# An antibody Fv against a bacterial cupin

A tyrosine, offering both an aromatic ring and a hydrogen-bonding hydroxyl, marked the strands of this site on a bacterial cupin type-2 domain-containing protein. Acidic residues, prolines and phenylalanines lay around it. All structures and outcomes described here were computed, and no affinity was measured.

Target sequence: MKTATEVVKLDHVISDLLPSCQTGSVEVQRDIPHHEHEPHTHPCDELLHVIRGSITFYIDGEPFTCFKGDRLSLKRNTPHSSKAGPNGCTYVIAVLKS

Starting Fv: VH: QVQLQQSGPGLVKPSGTLSLTCAVSGASSSSSYYDSWVRQSPGRGLEWIGGISYTGKTRYSPSLKSRVTMSVDQPKNQFSLHLTSVTAADTAVYYCARQHFTDVYWGQGTLVTVSS VL: DIQLTQSPSSLSVSVGDRVTITCRASQAIRVFLAWYQQKPGKAPKLLLYAAIHLHSGVPSRFSGSGSGTDFTLTISSLQPEDFATYYCQHTQGLRFFGGGTKVEIK

Predicted starting complex, target first:
Amino acid sequence: MKTATEVVKLDHVISDLLPSCQTGSVEVQRDIPHHEHEPHTHPCDELLHVIRGSITFYIDGEPFTCFKGDRLSLKRNTPHSSKAGPNGCTYVIAVLKS
Amino acid sequence: QVQLQQSGPGLVKPSGTLSLTCAVSGASSSSSYYDSWVRQSPGRGLEWIGGISYTGKTRYSPSLKSRVTMSVDQPKNQFSLHLTSVTAADTAVYYCARQHFTDVYWGQGTLVTVSS
Amino acid sequence: DIQLTQSPSSLSVSVGDRVTITCRASQAIRVFLAWYQQKPGKAPKLLLYAAIHLHSGVPSRFSGSGSGTDFTLTISSLQPEDFATYYCQHTQGLRFFGGGTKVEIK
């Protein structure tokens, strides 16, 4: 049974990642241990927030290892790839649409 | 097992060009990596020379920037170092390294001596 | 440019000793720091990444701490195979090494 407190916590997370004046979407991504995403780009700016585990990104060819609580801004059309750590990774992606 | 094999001449004349190549072999098939060259003069510590990403983007140590170039040959899975106008101060053991996310693999090292 | 200052430059210690090595960055670098071990005639070996996380296969007697500017590598009980030189390295942008800390048998 979910309570009103649990609903308020989700709203705070979404509001923190995607301000009310910004059109966009919020996605939750779960990568199993060592899961790798090949290099790619996105047409929208993104804000990533790691909830659990770890993940290493290559962004413009530079590696960044992120752990729980870390945030990462990805400007649109920036090449990036990733690999989840030994315990996998769960992270939230706020897609900022214009 | 990922292995890095270095090649290139171990003796270079003063004012010449130091050229080394690092060939990567083994099980890793990741298309995302960051390649570095590092050197160590006799009796001294490690000195980062520069790096080149799989995208071709380079960064060089400011003290060497005017004399260094790096390149990646993705089809051959190789990356190279060129250091021009060498002097005796460039005598060192040169190491290549490749980073795959949190793993780092090193070459065996190449002693390059700058002598006439 | 971010410079790393390691201290001490050398230690004379015995098997079983607790060893502490420090690395100070000239500017805050969050946790973008790695620790390496190097034995004579060998390439460096990665010990820790992101300041505190053990690389695969590294013994648990090695640990790291710090964030920002001040970082520490600790060996809780030195083993004979731990006599080596240790380096910190900034892992973003210009990836300079610290000056190194040589750990020698007393």
């Amino acid at each position: 049974m979910k309570t009103a407190t649990e609903v308020v916590k989700l709203d705070h997370v979404i509001s923190d990642l995607l301000p009310s004046c910004q059109t966009g979407s919020v996605e939750v991504q779960r990568d199993i241990p060592h899961h790798e995403h090949e290099p790619h780009t996105h047409p929208c700016d993104e804000l990533l927030h790691v909830i659990r585990g770890s993940i290493t990104f290559y962004i413009d060819g530079e590696p960044f290892t992120c752990f729980k609580g870390d945030r990462l801004s990805l400007k649109r059309n920036t090449p990036h790839s990733s690999k989840a750590g030994p315990n996998g990774c769960t992270y939230v992606i706020a897609v900022l649409k214009s | 097992q990922v292995q890095l094999q270095q090649s290139g001449p171990g003796l270079v004349k003063p004012s010449g060009t130091l050229s080394l190549t690092c060939a990567v072999s083994g099980a890793s098939s990741s298309s995302s990596y960051y390649d570095s060259w590092v050197r160590q003069s006799p009796g001294r510590g490690l000195e980062w020379i520069g790096g080149i990403s799989y995208t071709g983007k380079t960064r060089y140590s400011p003290s060497l920037k005017s004399r260094v170039t790096m390149s990646v040959d993705q089809p051959k899975n190789q990356f190279s170092l060129h250091l021009t106008s060498v002097t005796a101060a460039d005598t060192a053991v040169y190491y290549c390294a490749r980073q795959h996310f949190t793993d780092v693999y090193w070459g065996q090292g190449t002693l390059v001596t700058v002598s006439s | 440019d971010i410079q790393l200052t390691q201290s001490p430059s050398s230690l004379s210690v015995s098997v079983g000793d607790r060893v502490t090595i420090t690395c100070r960055a000239s500017q805050a670098i969050r946790v973008f720091l790695a620790w390496y071990q190097q034995k004579p005639g060998k390439a460096p070996k990665l010990l820790l990444y992101a300041a505190i996380h053990l690389h695969s296969g590294v013994p648990s007697r090695f640990s790291g701490s710090g964030s920002g500017t001040d970082f520490t590598l600790t060996i809780s009980s030195l083993q004979p195979e731990d006599f080596a030189t240790y380096y910190c390295q900034h892992t973003q942008g210009l990836r300079f090494f610290g000056g190194g800390t040589k750990v020698e048998i007393k």

Numbering runs sequentially along each chain. Initially, VH Phe101 lay against target Tyr58, VH Arg59 and VL Arg95 formed salt bridges with target Glu62, and VL reached target Phe64 and Phe67. Each variant was built from the best design so far, called the baseline.

## VH p.Thr55Leu with VL p.Gln92Lys and p.Gly93Asn

VH Thr55, in CDR-H2, grazed target Asp60 and Gly61. In CDR-L3, Gln92 hydrogen-bonded to the target Pro63 backbone and touched Phe64, while Gly93 brushed target Glu62. The substitutions produced tighter predicted binding and became the baseline. VH Leu55 rested on target Asp60, Gly61 and Pro79, whereas neither new VL residue held a lasting contact. Leucine's longer nonpolar reach may have helped.

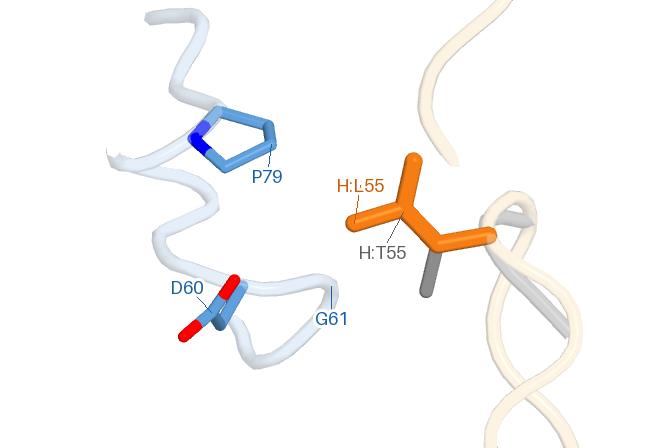
VH p.Thr55Leu beside target Asp60, Gly61 and Pro79, with the old side chain gray, the new one orange and the target blue. The close-ups each come from a single predicted structure, whose polar contacts are dashed; the text counts only contacts that most of the models share.

## VH p.Leu55Thr with VL p.His53Phe

VH Leu55 covered those target loop residues, and VL His53, in CDR-L2, lay on target Phe67. This variant was predicted to be the weaker binder and was dropped. VL Phe53 kept the Phe67 contact, but VH Thr55 no longer reached target Pro79, a plausible cost.

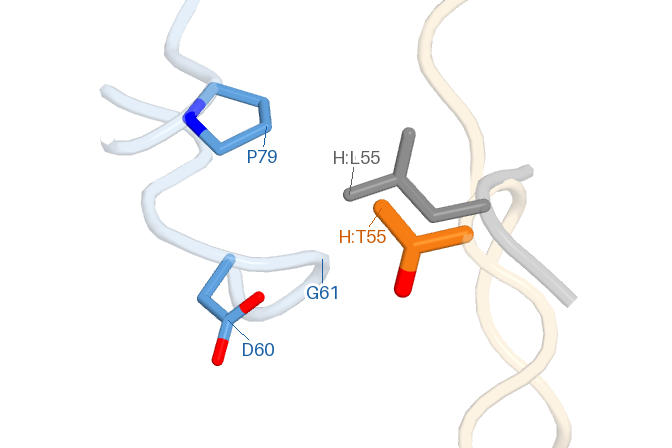
VH p.Leu55Thr beside target Asp60, Gly61 and Pro79.

## VH p.Tyr54Gln, p.Gln99Met and p.Phe101Asp

VH Tyr54 touched target Pro39, Tyr58 and Gly61. In CDR-H3, Gln99 and Phe101 made backbone hydrogen bonds to target Tyr58, and Phe101 also met target Glu36, Thr56, Ser82 and Lys83. The modelled interface was far less stable, and the baseline stood. No reliable placement emerged; removing both aromatic rings probably cost too much packing.

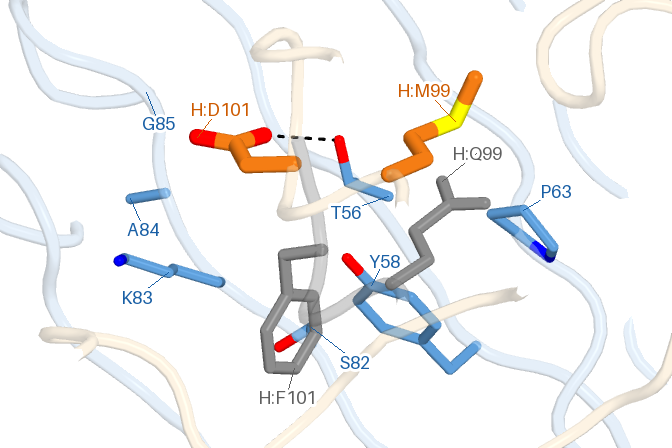
VH p.Phe101Asp and p.Gln99Met near target Tyr58, Pro63 and Lys83.

## VH p.Ser30Phe with VL p.Phe32Glu and p.His55Gln

VH Ser30 skimmed target Glu36, VL Phe32 leaned on target Phe64, and VL His55 had no persistent partner. The substitutions gave tighter computed binding and were carried forward. None of the new side chains engaged the target steadily. Elsewhere, VL Arg30 gained a salt bridge to target Asp70 and VH Phe101 reached target Ser81, while VH Ser31 lost its bond to target Glu38. Any benefit may have been indirect.

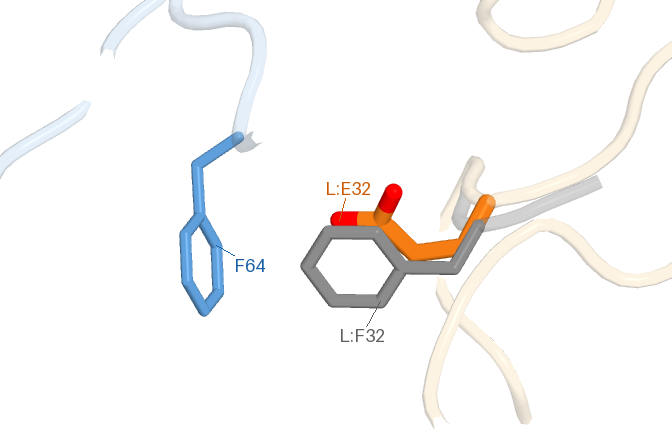
VL p.Phe32Glu beside target Phe64.

## VH p.His100Tyr with VL p.Leu94Asn

VH His100 hydrogen-bonded to target Glu36, while VL Leu94 made no regular contact. The variant was the stronger binder in the prediction and became the baseline. VH Tyr100 kept the bond, and VL Asn94 remained unengaged. VH Lys57 gained contact with target Asp60 as VH Tyr54 left target Pro39. These contacts did not clearly explain the gain.

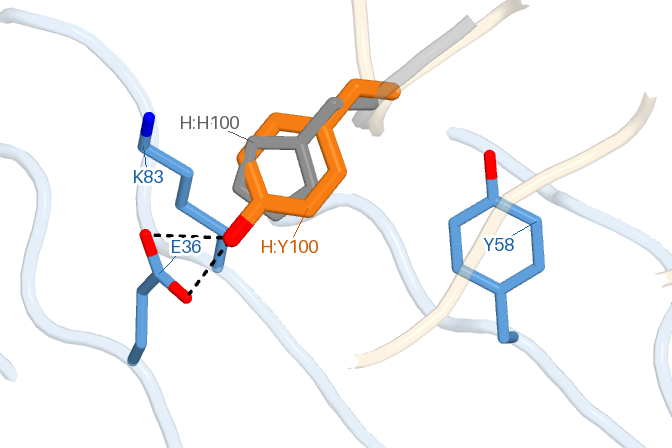
VH p.His100Tyr near target Glu36, Tyr58 and Lys83.

## VH p.Tyr54Trp with VL p.Arg95Tyr

VH Tyr54 lay on target Tyr58 and Gly61, and VL Arg95 by then only brushed target Glu62 and Pro63. The resulting interface was predicted to be less stable, so neither substitution was kept. VH Trp54 met target Pro39 instead, and VL Tyr95 grazed only Pro63. A bulkier ring, or the loss of positive charge near Glu62, could have been responsible.

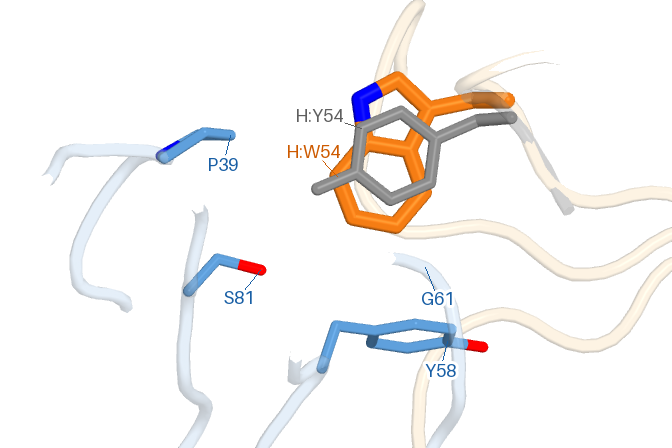
VH p.Tyr54Trp among target Pro39, Tyr58, Gly61 and Ser81.

## VH p.Tyr34Thr and p.Tyr54Arg

VH Tyr34, in CDR-H1, rested on target Pro63, and VH Tyr54 on target Tyr58 and Gly61. Replacing both produced much looser predicted binding, leaving the baseline unchanged. The Fv docked differently: VH Thr34 bonded to the target Pro63 backbone, and VH Arg54 paired with target Asp70. These polar contacts apparently could not replace the aromatic packing.

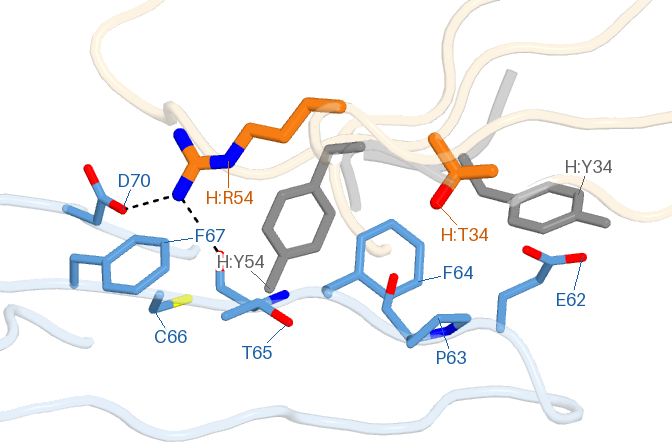
VH p.Tyr54Arg and p.Tyr34Thr near target Pro63, Phe64, Thr65 and Asp70, with the earlier binder superimposed.

## VH p.Ser32Asp and p.Phe101Leu

VH Ser32 touched target Tyr58 and hydrogen-bonded to target Ser81, while VH Phe101 lay against target Thr56, Tyr58, Ser82 and Lys83. The variant was a far weaker binder by prediction and was set aside. Its position on the target was uncertain. Adding a carboxylate at an acidic surface and removing a ring were both plausible penalties.

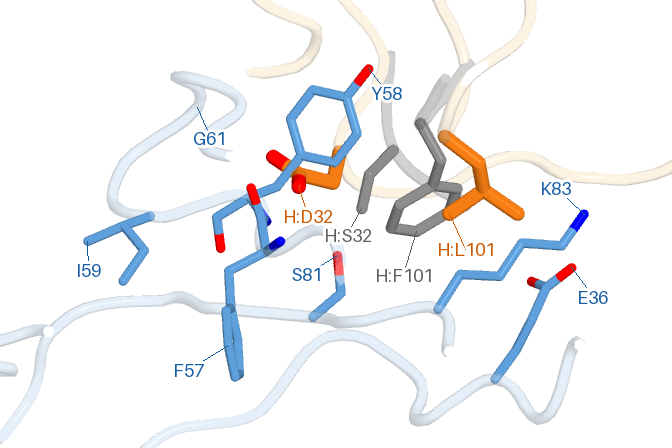
VH p.Phe101Leu and p.Ser32Asp overlaid on the baseline pose, near target Glu36, Tyr58, Ser81 and Lys83.

## VH p.Ser53Asn and p.Tyr54Leu

Both CDR-H2 residues touched target Gly61, and Tyr54 also met target Tyr58. The computed interface was much less stable, and the pair was discarded. The Fv shifted, with VH Asn53 bonding to target Glu62, VH Arg59 losing its salt bridge there and VH Leu54 finding no regular partner. The original pair may have helped seat the loop.

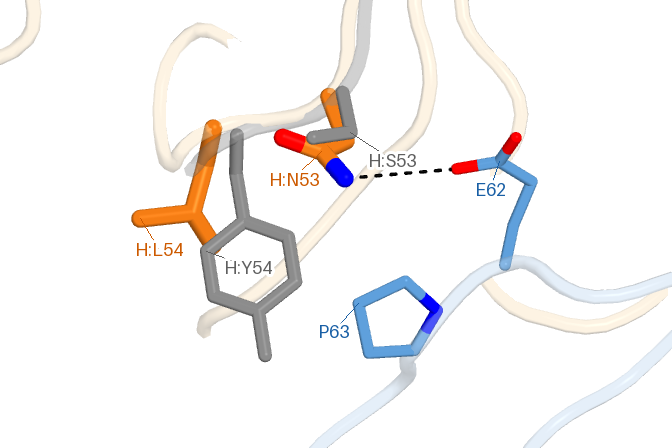
VH p.Ser53Asn and p.Tyr54Leu near target Glu62 and Pro63, with the earlier binder superimposed.

## VH p.Tyr100His with VL p.His53Phe

VH Tyr100 hydrogen-bonded to target Glu36, and VL His53 lay on target Phe67. The substitutions produced tighter predicted binding and became the baseline. VH His100 held no steady contact, but VL Phe53 spanned target Ser54, Phe67 and Pro86, and VH Tyr54 regained target Pro39. The nonpolar ring probably suited this patch, which suggested that its earlier setback owed more to the accompanying VH p.Leu55Thr.

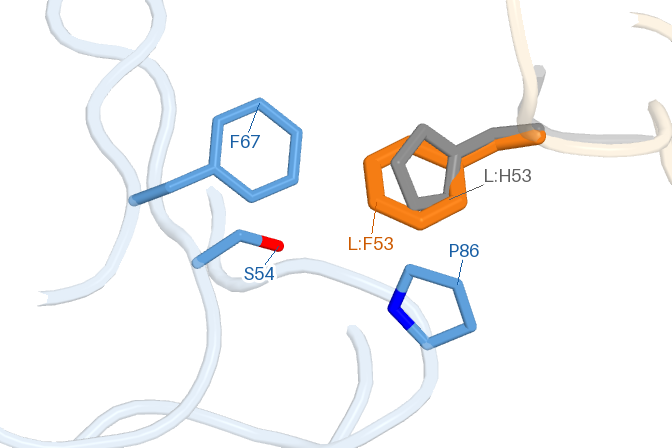
VL p.His53Phe beside target Ser54, Phe67 and Pro86, with the earlier binder superimposed.

## VH p.Ser32Ala and p.Phe101Leu with VL p.Glu32Ser

VH Ser32 now touched target Pro39, and VH Phe101 spanned target Glu36, Tyr58, Ser81, Ser82 and Lys83. VL Glu32 had come to touch target Pro63 and hydrogen-bond to Thr65. The variant was expected to bind far more weakly and was not retained. VH Ala32 kept its contact, but VH Leu101 missed both target serines and VL Ser32 disengaged. Shorter reach in either chain could have contributed.

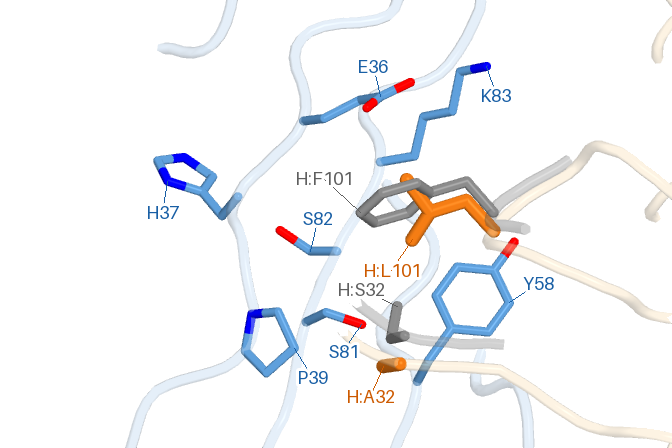
VH p.Phe101Leu and p.Ser32Ala near target Pro39, Tyr58, Ser81 and Ser82.

## VH p.Ser31Lys, p.Tyr34Ile and p.Arg59Asn

VH Ser31 bonded to target Glu38 and touched Pro39, VH Tyr34 met target Gly61, and VH Arg59 paired with target Glu62. The predicted interface was far less stable, and the baseline was retained. No dependable pose was found, perhaps because several anchors, including a salt bridge, changed together.

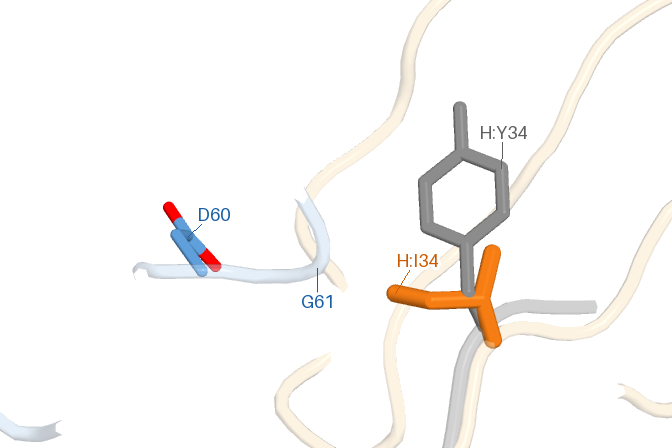
VH p.Tyr34Ile overlaid on the baseline pose, beside target Asp60 and Gly61.

## VH p.Ser31Phe and p.Phe101Glu with VL p.Asn93Gln

VH Ser31 bonded to target Glu38, VH Phe101 occupied the surface around target Tyr58, and VL Asn93 made a backbone hydrogen bond with target Glu62. The substitutions gave much looser computed binding and were dropped. VL Gln93 preserved its bond, whereas VH Phe31 touched Glu38 without bonding. VH Glu101 lost the backbone bond to Tyr58 and sat near target Glu36, where like charges probably repelled.

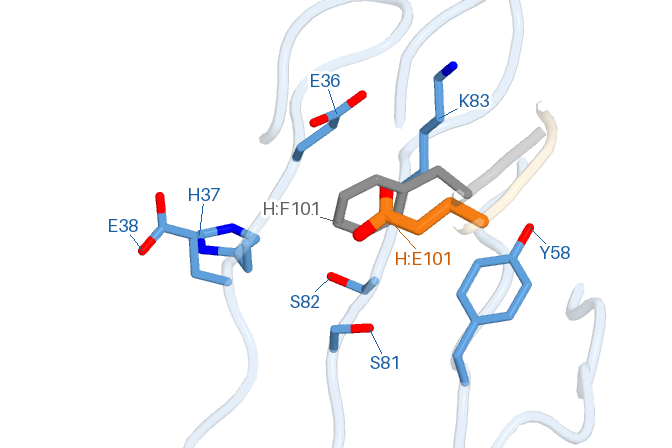
VH p.Phe101Glu near target Glu36, Tyr58 and Lys83.

## VH p.Tyr34Trp with VL p.Val31Ile and p.Phe53Leu

VH Tyr34 touched target Gly61, VL Val31 met target Thr65 and Phe67, and VL Phe53 covered target Ser54, Phe67 and Pro86. This variant was predicted to be much the weaker binder and went no further. VH Trp34 and VL Ile31 kept their partners, but VL Leu53 missed Ser54. VH lost contact with target Pro39 and Pro79, and VH Asp103 approached target Glu36. Conservative changes seemed to have disturbed the wider fit.

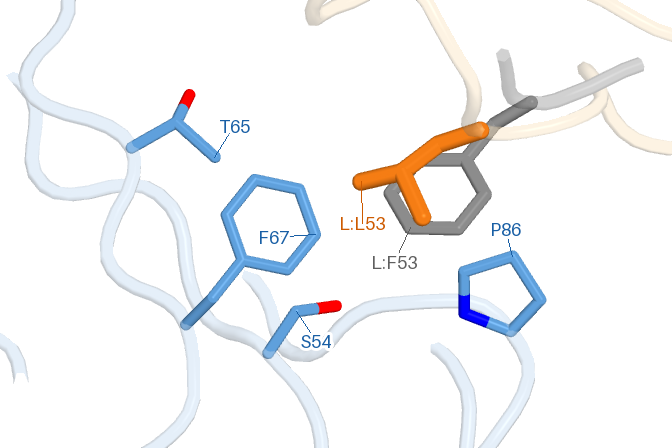
VL p.Phe53Leu near target Ser54, Thr65, Phe67 and Pro86.

## VL p.Phe53Gln and p.Thr91Val

VL Phe53 covered the same patch, while VL Thr91 grazed target Pro63. The modelled interface was less stable, so the baseline stood. VL Val91 remained peripheral; VL Gln53 bonded to target Ser54 and touched Pro86 but left Phe67. The new hydrogen bond probably did not repay the lost ring contact.

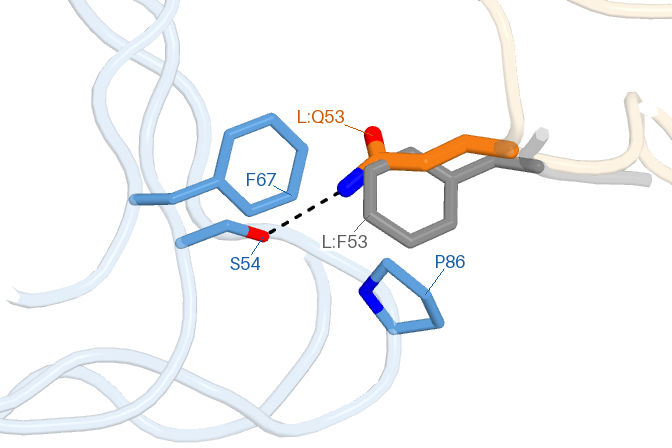
VL p.Phe53Gln beside target Ser54, Phe67 and Pro86.

## VH p.Ser31Ile and p.Phe101Ala

VH Ser31 engaged target Glu38 and Pro39, and VH Phe101 lay across target Tyr58 and its neighbours. The substitutions produced far looser predicted binding and were not adopted. VH Ile31 kept only Pro39, and VH Ala101 only Tyr58 and Lys83, without the backbone bond. Losing a hydroxyl and losing a ring may both have mattered.

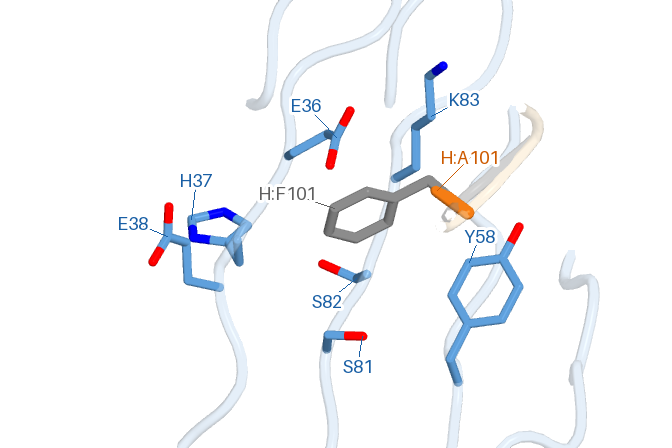
VH p.Phe101Ala near target Glu36, Tyr58, Ser81, Ser82 and Lys83.

## VH p.Ser32Asn, p.Tyr34Trp and p.Phe101Ala

These VH residues rested on target Pro39, Gly61 and the Tyr58 surface, respectively. The variant was computed to be a far weaker binder and was discarded. VH Asn32 reached target His80 and bonded to Ser81, and VH Trp34 kept Gly61, but VH Ala101 touched Tyr58 alone. The added polar contact apparently could not offset the lost packing.

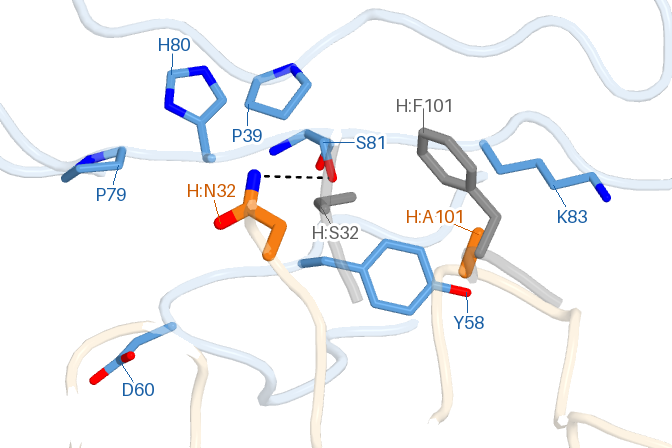
VH p.Phe101Ala and p.Ser32Asn near target Pro39, Tyr58, His80 and Ser81.

## The resulting design

The best design carried VH p.Ser30Phe and p.Thr55Leu with VL p.Phe32Glu, p.His53Phe, p.His55Gln, p.Gln92Lys, p.Gly93Asn and p.Leu94Asn. Its interface was modelled with confidence, and its predicted binding far exceeded that of the starting Fv.

Final Fv: VH: QVQLQQSGPGLVKPSGTLSLTCAVSGASSFSSYYDSWVRQSPGRGLEWIGGISYLGKTRYSPSLKSRVTMSVDQPKNQFSLHLTSVTAADTAVYYCARQHFTDVYWGQGTLVTVSS VL: DIQLTQSPSSLSVSVGDRVTITCRASQAIRVELAWYQQKPGKAPKLLLYAAIFLQSGVPSRFSGSGSGTDFTLTISSLQPEDFATYYCQHTKNNRFFGGGTKVEIK

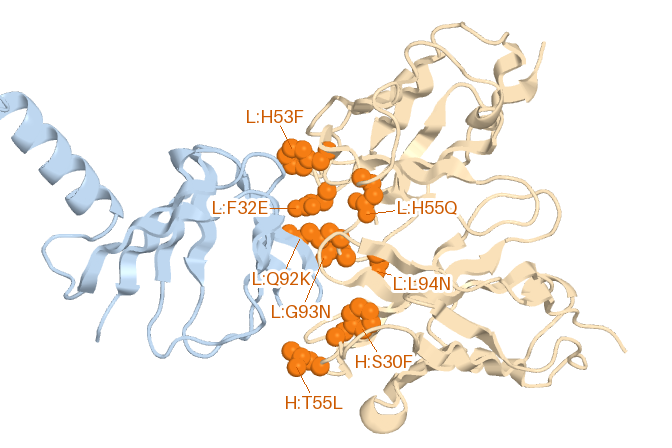
The final complex, with the target pale blue, the binder pale orange and side chains differing from the start as orange spheres.

## What the predictions favored

No substitution was tested alone, so these preferences remained inferences. The clearest was for phenylalanine at VH 101, against target Tyr58 and Ser81 to Lys83: every variant replacing it fared far worse. The predictions also favored phenylalanine at VL 53 over target Phe67 and Pro86, leucine at VH 55 reaching target Pro79, and tyrosines at VH 34 and 54 near target Gly61 and Pro39.

Around this packing, they favored small serines at VH 31 and 32, arginines at VH 59 and VL 95 facing target Glu62, VL Arg30 facing target Asp70, and VL Glu32 bonding to target Thr65. They disfavored acidic side chains near target Glu36, enlarging the tyrosines to tryptophan, and trading aromatic contacts for smaller or polar groups, even where a new hydrogen bond formed.